User: The target is thioredoxin, from the Terrabacteria group, and the binder is an 84-residue miniprotein.
Target sequence: MANILDITDETFASEVLQADTPVLVDFWAPWCGPCRLLGATLDEIATERAGRVKFVKINIDEYQENAMAQRVMMLPTVVLFKGGEAVGRLTGGVPPKLVNDLLDQHVDAAAEAPADAEMPVETASS
Starting binder sequence: SYEDVERGMRLAGKFIELMMEYMDDPSEENREKLIEQFKKLHRALRKVEDEELRGQIKLLFRLAMALLGIKGAEEIKKFLRENP

Modelled complex:
């Protein structure tokens, strides 16, 4: 059982836009080597954040509607949704630290740190 | 070659620009610009050996097909049949 749910354009609204938790969406394709590396990173992070962040992935070789809606033009791209709204994104083969920083900024951030959409000055401080 | 990869990246960047322009203003002029850039990028793809760049370019083509509607997509499909 994978930590990251495979979704389609038909299920995107129910699994992402209407979800009760924050959702990190991994836009990927089979030919994309860096997507596979990021996928492994996301599997680990998804385990660590189970119950607080939902992780899904969508193969945009097959399903292009929501990729177009989000203007995803390059892979890999991850987009974080909260309450049906895109609140952050990362493009390219990003290290785990940047994914965790994005999640820390938008999930549980109200408990401690300022909820600022700008990039953090120093990620190691958290 | 190295030069072919750089040219492919430049043409793909221009293609992204034209896709964005078409999304903002789907005029016939912008559609024609996008289709002409599609043809240039498709020809350049033949010389691009880097698998990731090839994949990114093919992704852009799939997105453009979805974006252009029936008339634009048929024109591109005709071109592809004539230029495999």
């Amino acid at each position: 059982m994978a930590n990251i749910l495979d979704i389609t354009d038909e299920t995107f609204a129910s699994e992402v836009l209407q979800a009760d938790t924050p959702v990190l969406v991994d836009f990927w394709a089979p030919w994309c080597g860096p997507c596979r590396l990021l996928g492994a990173t996301l599997d680990e992070i998804a385990t660590e954040r189970a119950g607080r962040v939902k992780f899904v992935k969508i193969n945009i070789d097959e399903y292009q509607e929501n990729a177009m809606a989000q203007r995803v033009m390059m892979l890999p791209t991850v987009v974080l949704f909260k309450g049906g709204e895109a609140v952050g994104r990362l493009t390219g083969g990003v290290p785990p630290k940047l994914v965790n920083d994005l999640l820390d900024q938008h999930v549980d951030a109200a408990a401690e740190a300022p909820a600022d959409a700008e990039m953090p000055v120093e990620t190691a401080s958290s | 070659s190295y030069e072919d990869v750089e040219r492919g990246m430049r043409l793909a960047g221009k293609f992204i620009e034209l896709m964005m322009e078409y999304m903002d203003d789907p005029s016939e002029e912008n559609r024609e610009k996008l289709i002409e850039q599609f043809k240039k990028l498709h020809r350049a793809l033949r010389k691009v050996e880097d698998e990731e760049l090839r994949g990114q370019i093919k992704l852009l083509f799939r997105l453009a097909m979805a974006l252009l509607g029936i008339k634009g997509a048929e024109e591109i499909k005709k071109f592809l049949r004539e230029n495999p």
Structures and outcomes alike are computed, not measured: each substitution's effect on binding is inferred from a modelled complex and how its interface scores. The first trial is L59Y, in the binder's helix 3. What does Leu59 touch, and how does Tyr fare?

Reply: Leu59 packs against target Trp31, Ile60 and Leu75. The substitution is computed to be favorable, so L59Y becomes the current lead. Tyr59 keeps Trp31 and Ile60, exchanges Leu75 for Met73, and hydrogen-bonds to the backbone of Val72. A likely reason is that Tyr combines an aromatic surface with a polar group, which Leu lacks.

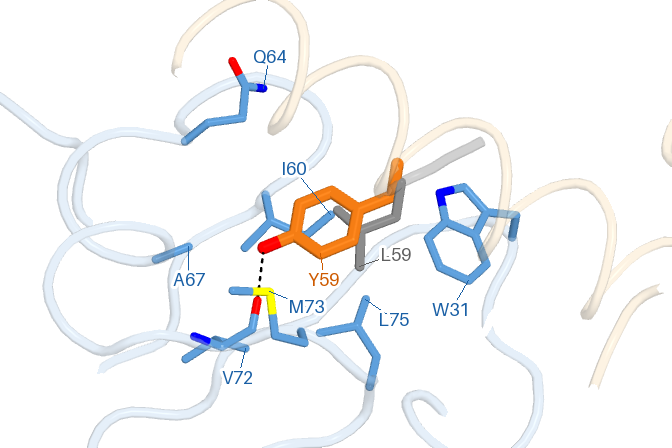
L59Y with target residues Trp31, Ile60, Val72, Met73 and Leu75; the old side chain is gray, the new one orange and the target's residues blue. Each close-up shows one of several predicted models, with close polar atoms joined by dashes; the description keeps to bonds found in a majority of the models.

User: Next is Q56E, one helical turn before Tyr59. What is Gln56 doing?

Reply: It packs on target Trp31 and Met74 and hydrogen-bonds to the backbone of Met73 and Leu75. Replacing it with Glu is computed to be strongly unfavorable, and the current lead stays. The model no longer places residue 56 reliably, so there are no new contacts to read. The two side chains are similar in size, so the added negative charge is the likely problem.

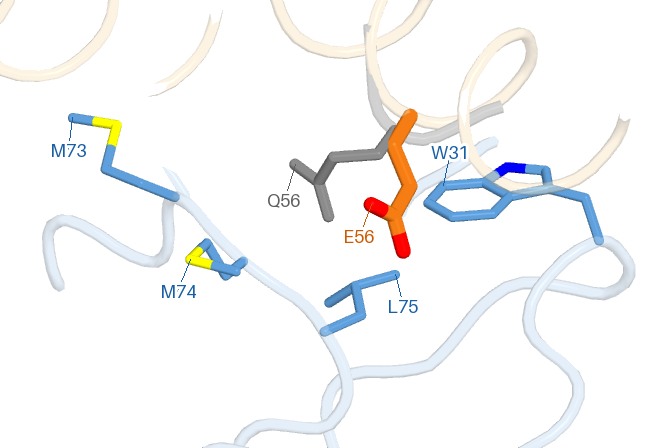
Q56E, laid onto the earlier design's pose, near target residues Trp31, Met73, Met74 and Leu75.

User: And Q56N, which shortens the same side chain but keeps its amide?

Reply: Starting from those same Gln56 contacts, this one is computed to be neither favorable nor unfavorable to any clear degree, and it is not carried forward. Asn56 still packs on target Trp31 and hydrogen-bonds to the backbone of Met73, but loses Met74 and the bond to Leu75. Keeping a neutral amide probably preserves enough of the interaction.

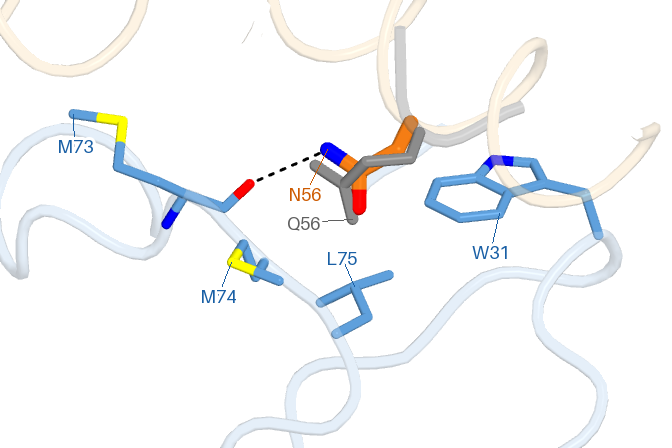
Q56N near target residues Trp31, Met73, Met74 and Leu75.

User: The fourth trial makes two substitutions in helix 3 together, L60R and L63F. What do the two leucines contribute?

Reply: Leu60 packs on target Met73, and Leu63 on Gln64 and Met68. The pair is computed to be strongly unfavorable, leaving the current lead in place. Neither new side chain is placed reliably. A charged Arg where Leu met a nonpolar methionine is a plausible cause, but this trial cannot separate it from the larger Phe.

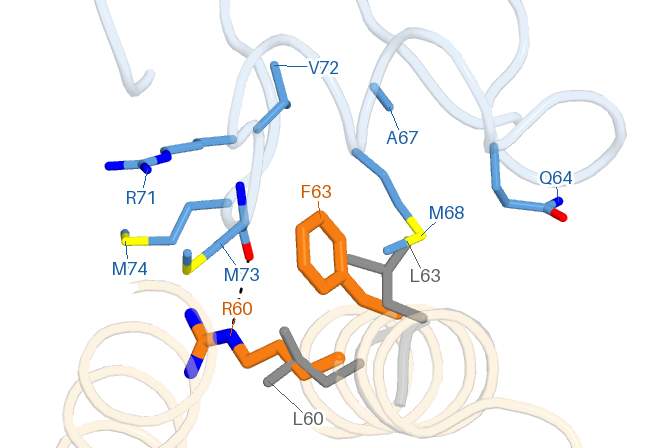
L60R and L63F near target residues Gln64, Met68, Val72 and Met73.

User: Moving to helix 1, what about M23N?

Reply: Met23 packs on target Met68 and Arg71. The substitution is computed to be unfavorable and is dropped. Asn23 keeps only a marginal contact with Arg71, probably because it is shorter and more polar than Met and covers less of the surface.

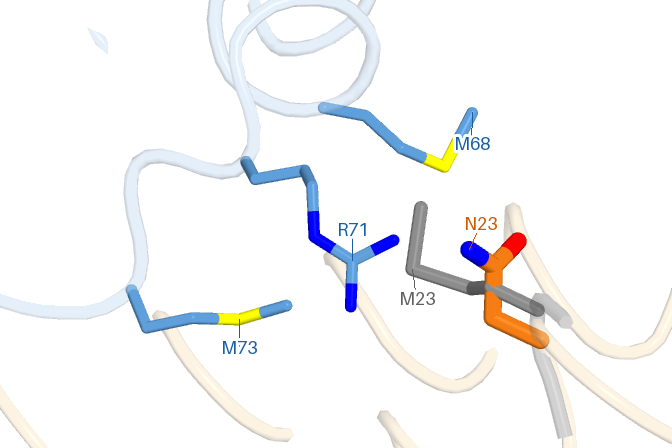
M23N near target residues Met68, Arg71 and Met73.

User: Back in helix 3, E52T replaces a charged residue with a small polar one. What does Glu52 touch?

Reply: Only target Pro34, by packing. Here Thr is computed to be favorable, and E52T joins L59Y in the current lead. Thr52 hydrogen-bonds to the backbone of Trp31 and Gly33. The likely gain is a compact, uncharged polar group that suits exposed backbone better than Glu does.

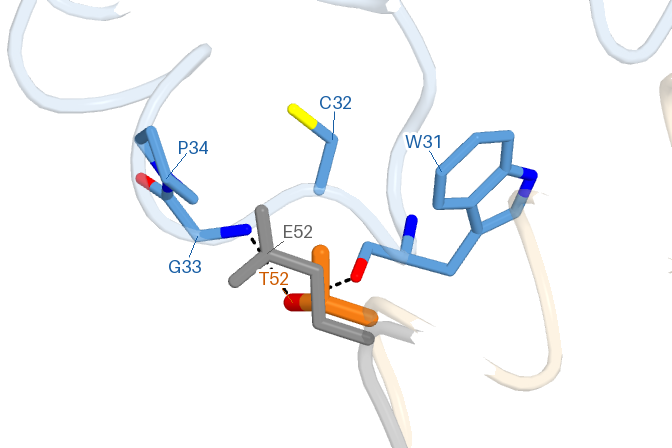
E52T near target residues Trp31, Cys32, Gly33 and Pro34.

User: Now two tyrosines at once, G55Y and R62Y. Do Gly55 and Arg62 do much?

Reply: Little: Gly55 grazes target Trp31, and Arg62 has slight contact with Asp61 and Gln64. Yet the pair is computed to be strongly unfavorable, and the current lead is unchanged. Tyr55 packs on Trp31 and Tyr62 packs on and hydrogen-bonds to Gln64, while the binder's Met20 loses Met73 and its Leu63 loses Met68. Added bulk may disturb the packing elsewhere, though the trial doesn't show which Tyr is responsible.

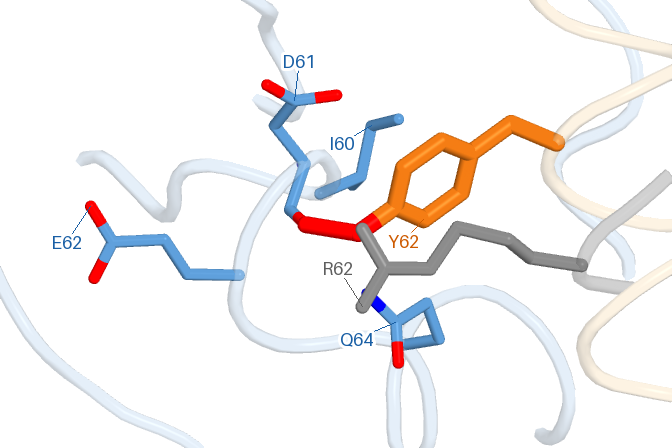
R62Y, from the trial that also carries G55Y, near target residues Ile60, Asp61 and Gln64.

User: Another pair: A12L in helix 1 with L63M in helix 3?

Reply: Ala12 has no steady contact with the target, and Leu63 packs on target Met68. Together the substitutions are computed to be roughly neutral, so neither is kept. Leu12 just reaches Met74, and Met63 still packs on Met68. Leu and Met are both nonpolar and similar in size, which fits the small change at 63.

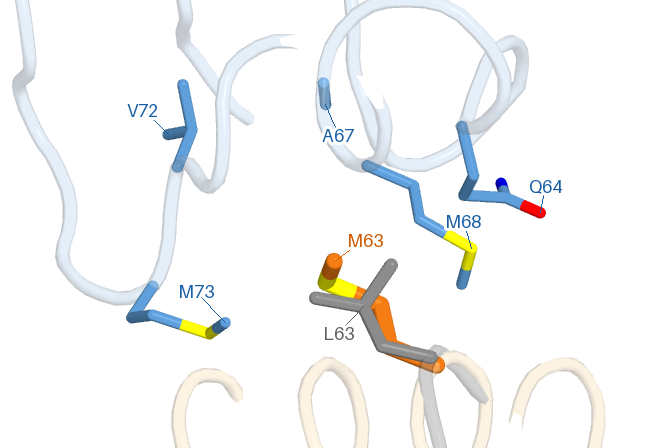
L63M, from the trial that also carries A12L, near target residues Gln64, Met68 and Met73.

User: Tyr59 came in with the first trial. Would another aromatic ring serve, as in Y59H?

Reply: Tyr59 packs on target Trp31, Ile60 and Met73 and hydrogen-bonds to the backbone of Val72. Changing it to His is computed to be unfavorable, so Tyr stays. His59 keeps the hydrogen bond, Trp31 and Ile60, but loses Met73; the salt bridge between the binder's Asp24 and target Arg71 also disappears. The smaller ring probably covers less nonpolar surface.

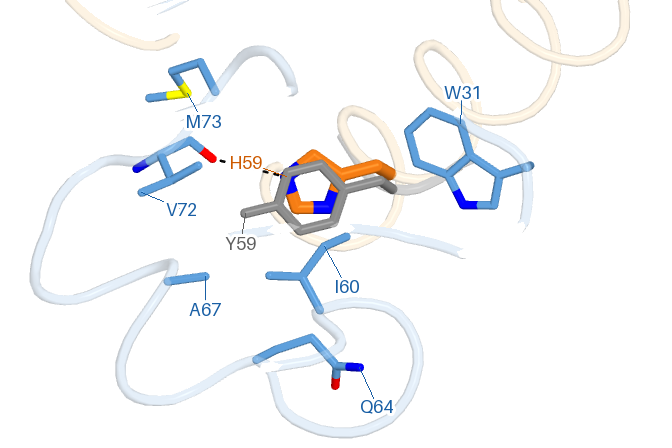
Y59H near target residues Trp31, Ile60, Val72 and Met73.

User: What if both positions turn bulkier, Q56Y with Y59W?

Reply: Gln56 packs on target Trp31 and Met74 and bonds to the backbone of Met73 and Leu75; Tyr59 has the contacts just described. The pair is computed to be strongly unfavorable, and the current lead holds. Neither new side chain is placed reliably. Too much bulk is a reasonable suspicion, but the two effects cannot be separated.

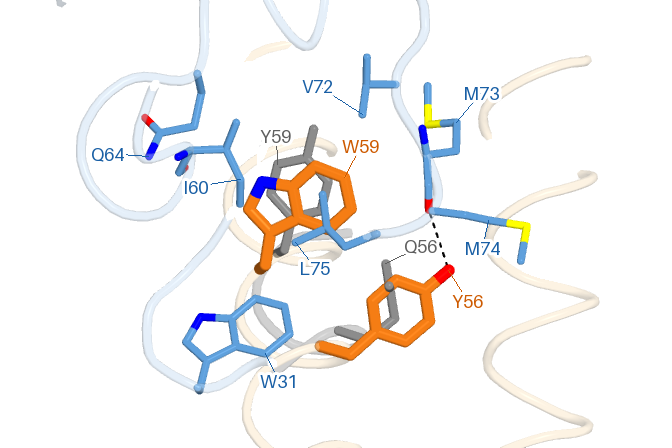
Q56Y and Y59W near target residues Trp31, Ile60, Val72, Met73 and Leu75.

User: Position 23 again, with charge this time: M23E. Could it pair with Arg71?

Reply: Met23 packs on that target arginine, and Glu23 does form a salt bridge with it. Even so, the substitution is computed to be unfavorable and is set aside. The new charge pairing apparently doesn't repay the loss of Met's nonpolar packing.

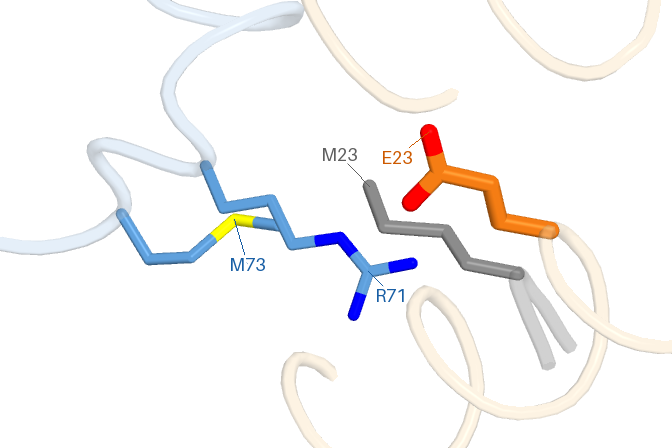
M23E near target residues Arg71 and Met73.

User: Q56N returns, now combined with L63H. What is at stake?

Reply: Gln56 has the same packing and backbone bonds as before, and Leu63 packs on target Met68. This pair is computed to be favorable, and both substitutions enter the current lead. Asn56 packs on Trp31 and Met74 and bonds to the backbone of Leu75; His63 packs on Met68 and Met73. Thr52 adds packing on Cys32 and Pro34, and the binder's Glu51 packs on Trp31, although Tyr59 loses Trp31 and Met20 loses Met73. Q56N alone was neutral in an earlier lead, which hints that L63H matters, but His63 is never isolated here.

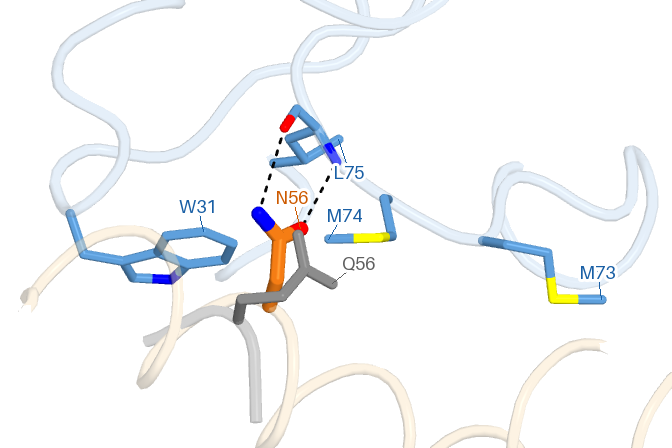
Q56N, from the trial that also carries L63H, near target residues Trp31, Met73, Met74 and Leu75.

User: Does A12L do anything by itself?

Reply: Ala12 still has no steady target contact. Alone, the substitution is computed to be unfavorable, so Ala remains. Leu12 only brushes target Met74, and the contacts don't explain the decline.

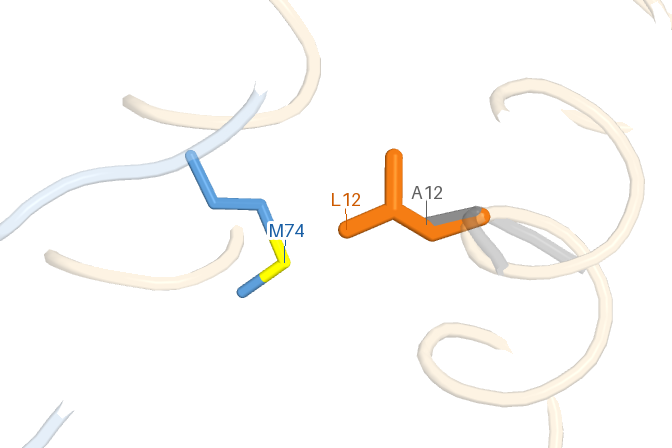
A12L near target residue Met74.

User: K58R keeps the positive charge in helix 3. Does Lys58 reach the target?

Reply: No, and neither does Arg58. The swap is computed to be about neutral and isn't adopted. The binder's Met19 loses its packing on target Met73, but a like-for-like charge away from the interface would be expected to matter little.

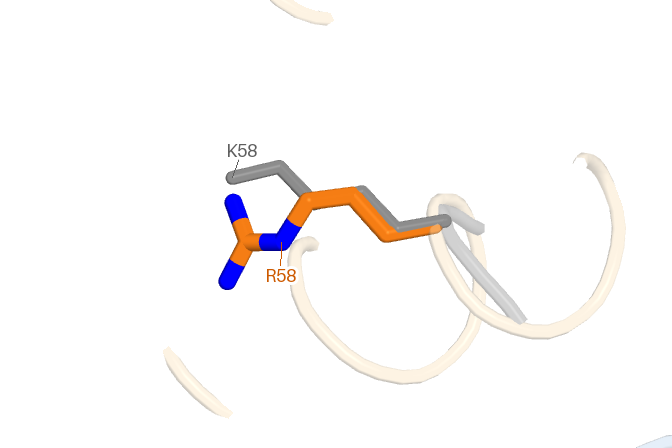
K58R, with no target residue close enough to be drawn.

User: And R62M, at the position tried earlier as Tyr?

Reply: Arg62 lightly touches target Asp61, Gln64 and Met68. Met there is computed to be essentially neutral, and the current lead keeps Arg. Met62 retains only a faint contact with Met68, while Asn56 gains packing on Leu75. With so little contact at the outset, there was probably little to lose.

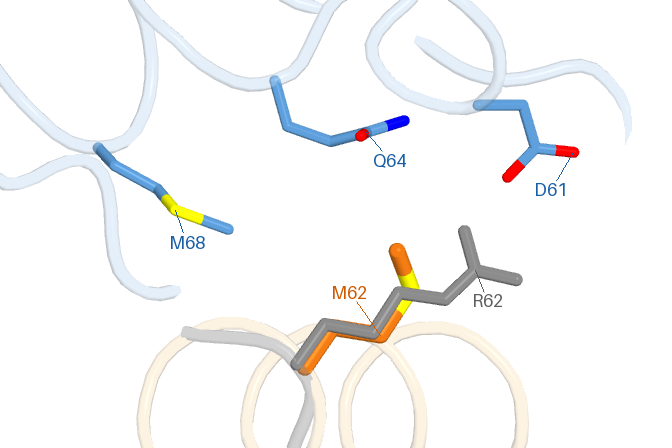
R62M near target residues Asp61, Gln64 and Met68.

User: Gly55 was changed earlier only alongside Arg62. What about G55V alone?

Reply: Gly55 just touches target Trp31. This substitution is computed to be strongly unfavorable and is rejected. Val55 is not placed reliably. Gly has no side chain, so even Val's modest bulk may be too much here.

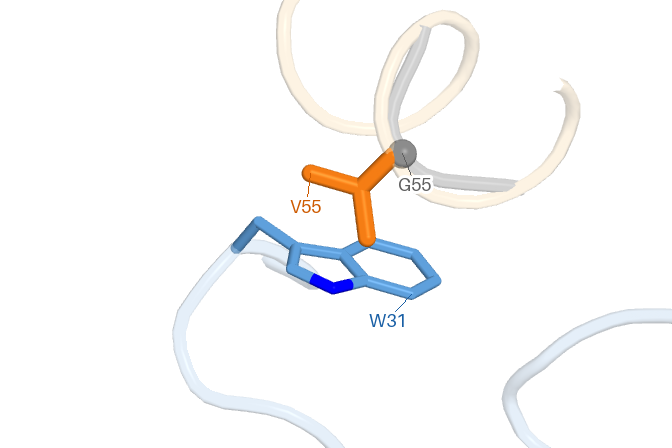
G55V, laid onto the earlier design's pose, near target residue Trp31.

User: L60V is a gentler change than L60R. Does the smaller side chain suffice?

Reply: Leu60 packs on target Met73, and Val60 still does. Nevertheless, the result is computed to be strongly unfavorable, and Leu stays. His63 loses its own packing on Met73. Val's smaller size may fill the site less well, though the contacts alone don't account for so large a drop.

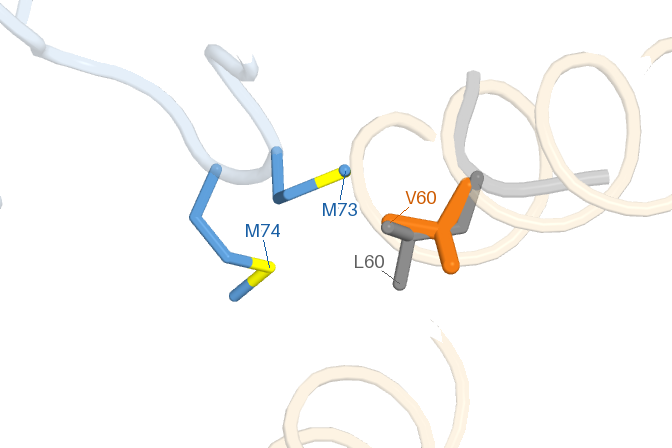
L60V near target residues Met73 and Met74.

User: Would a larger aromatic help at 63, with H63W?

Reply: His63 packs on target Met68 and Met73. Trp is computed to be unfavorable, so His is retained. Trp63 touches more, packing on Met68, Arg71, Val72 and Met73, but Met23 loses Met73 and Thr52 loses its bond to the Trp31 backbone. The extra bulk seems to cost contacts elsewhere.

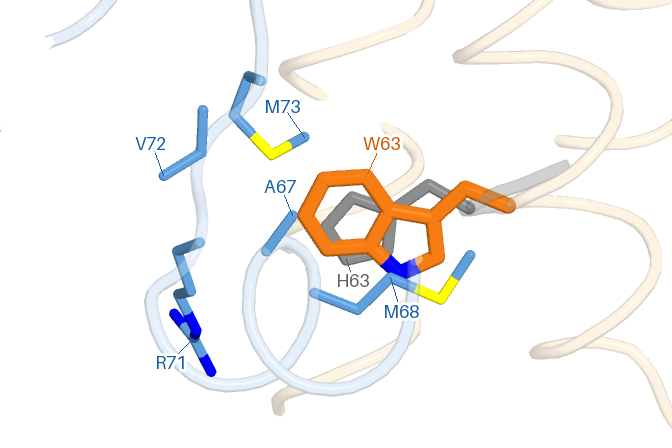
H63W near target residues Met68, Arg71, Val72 and Met73.

User: Last, T52E restores the original residue in the current lead. What would it give up?

Reply: Thr52 bonds to the backbone of target Trp31 and Gly33 and packs on Cys32 and Pro34. The reversal is computed to be strongly unfavorable, and Thr stays. Glu52 keeps only Pro34; Asn56 gains a bond to the Met73 backbone, but Glu51 loses Trp31. As before, the compact, uncharged side chain appears to suit this site better.

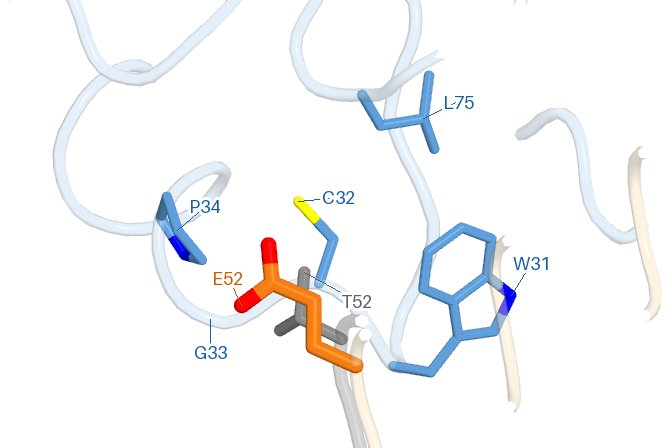
T52E near target residues Trp31, Cys32, Gly33 and Pro34.

User: Which design finishes as the overall best?

Reply: The one carrying L59Y, E52T, Q56N and L63H, computed to be strongly favorable relative to the start.
Final binder sequence: SYEDVERGMRLAGKFIELMMEYMDDPSEENREKLIEQFKKLHRALRKVEDETLRGNIKYLFRHAMALLGIKGAEEIKKFLRENP

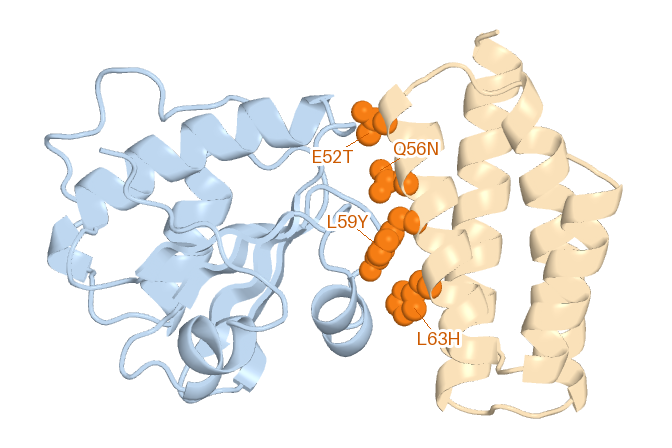
The whole final complex, with the target pale blue, the binder pale orange and the side chains that differ from the start as orange spheres.

User: So what does this target want from a binder?

Reply: The predictions favor a helix 3 that pairs nonpolar packing with neutral polar groups. Position 52 wants a small, uncharged hydrogen-bonder such as Thr for the backbone of Trp31 and Gly33; Glu does worse in both comparisons. Position 56 accepts a neutral amide, Gln or Asn, but not Glu. Position 59 favors Tyr over Leu and His, for packing plus the bond to Val72's backbone. Position 60 wants Leu against Met73, since even Val falls short.

At 63, His is favored in combination with Asn56, and Trp is too much. In helix 1, Met23 should stay nonpolar, as both Asn and Glu do worse, even though Glu pairs with Arg71. Ile16 and Met19, which pack on Met73, and Asp24, which pairs with Arg71, also belong to the final interface but were never varied.

Avoid adding a side chain at Gly55 or enlarging Ala12. Positions 58 and 62 tolerate the single changes tried, so they offer little to gain. More contact isn't automatically better: Trp63 and Glu23 both gain interactions, yet are predicted to bind less well.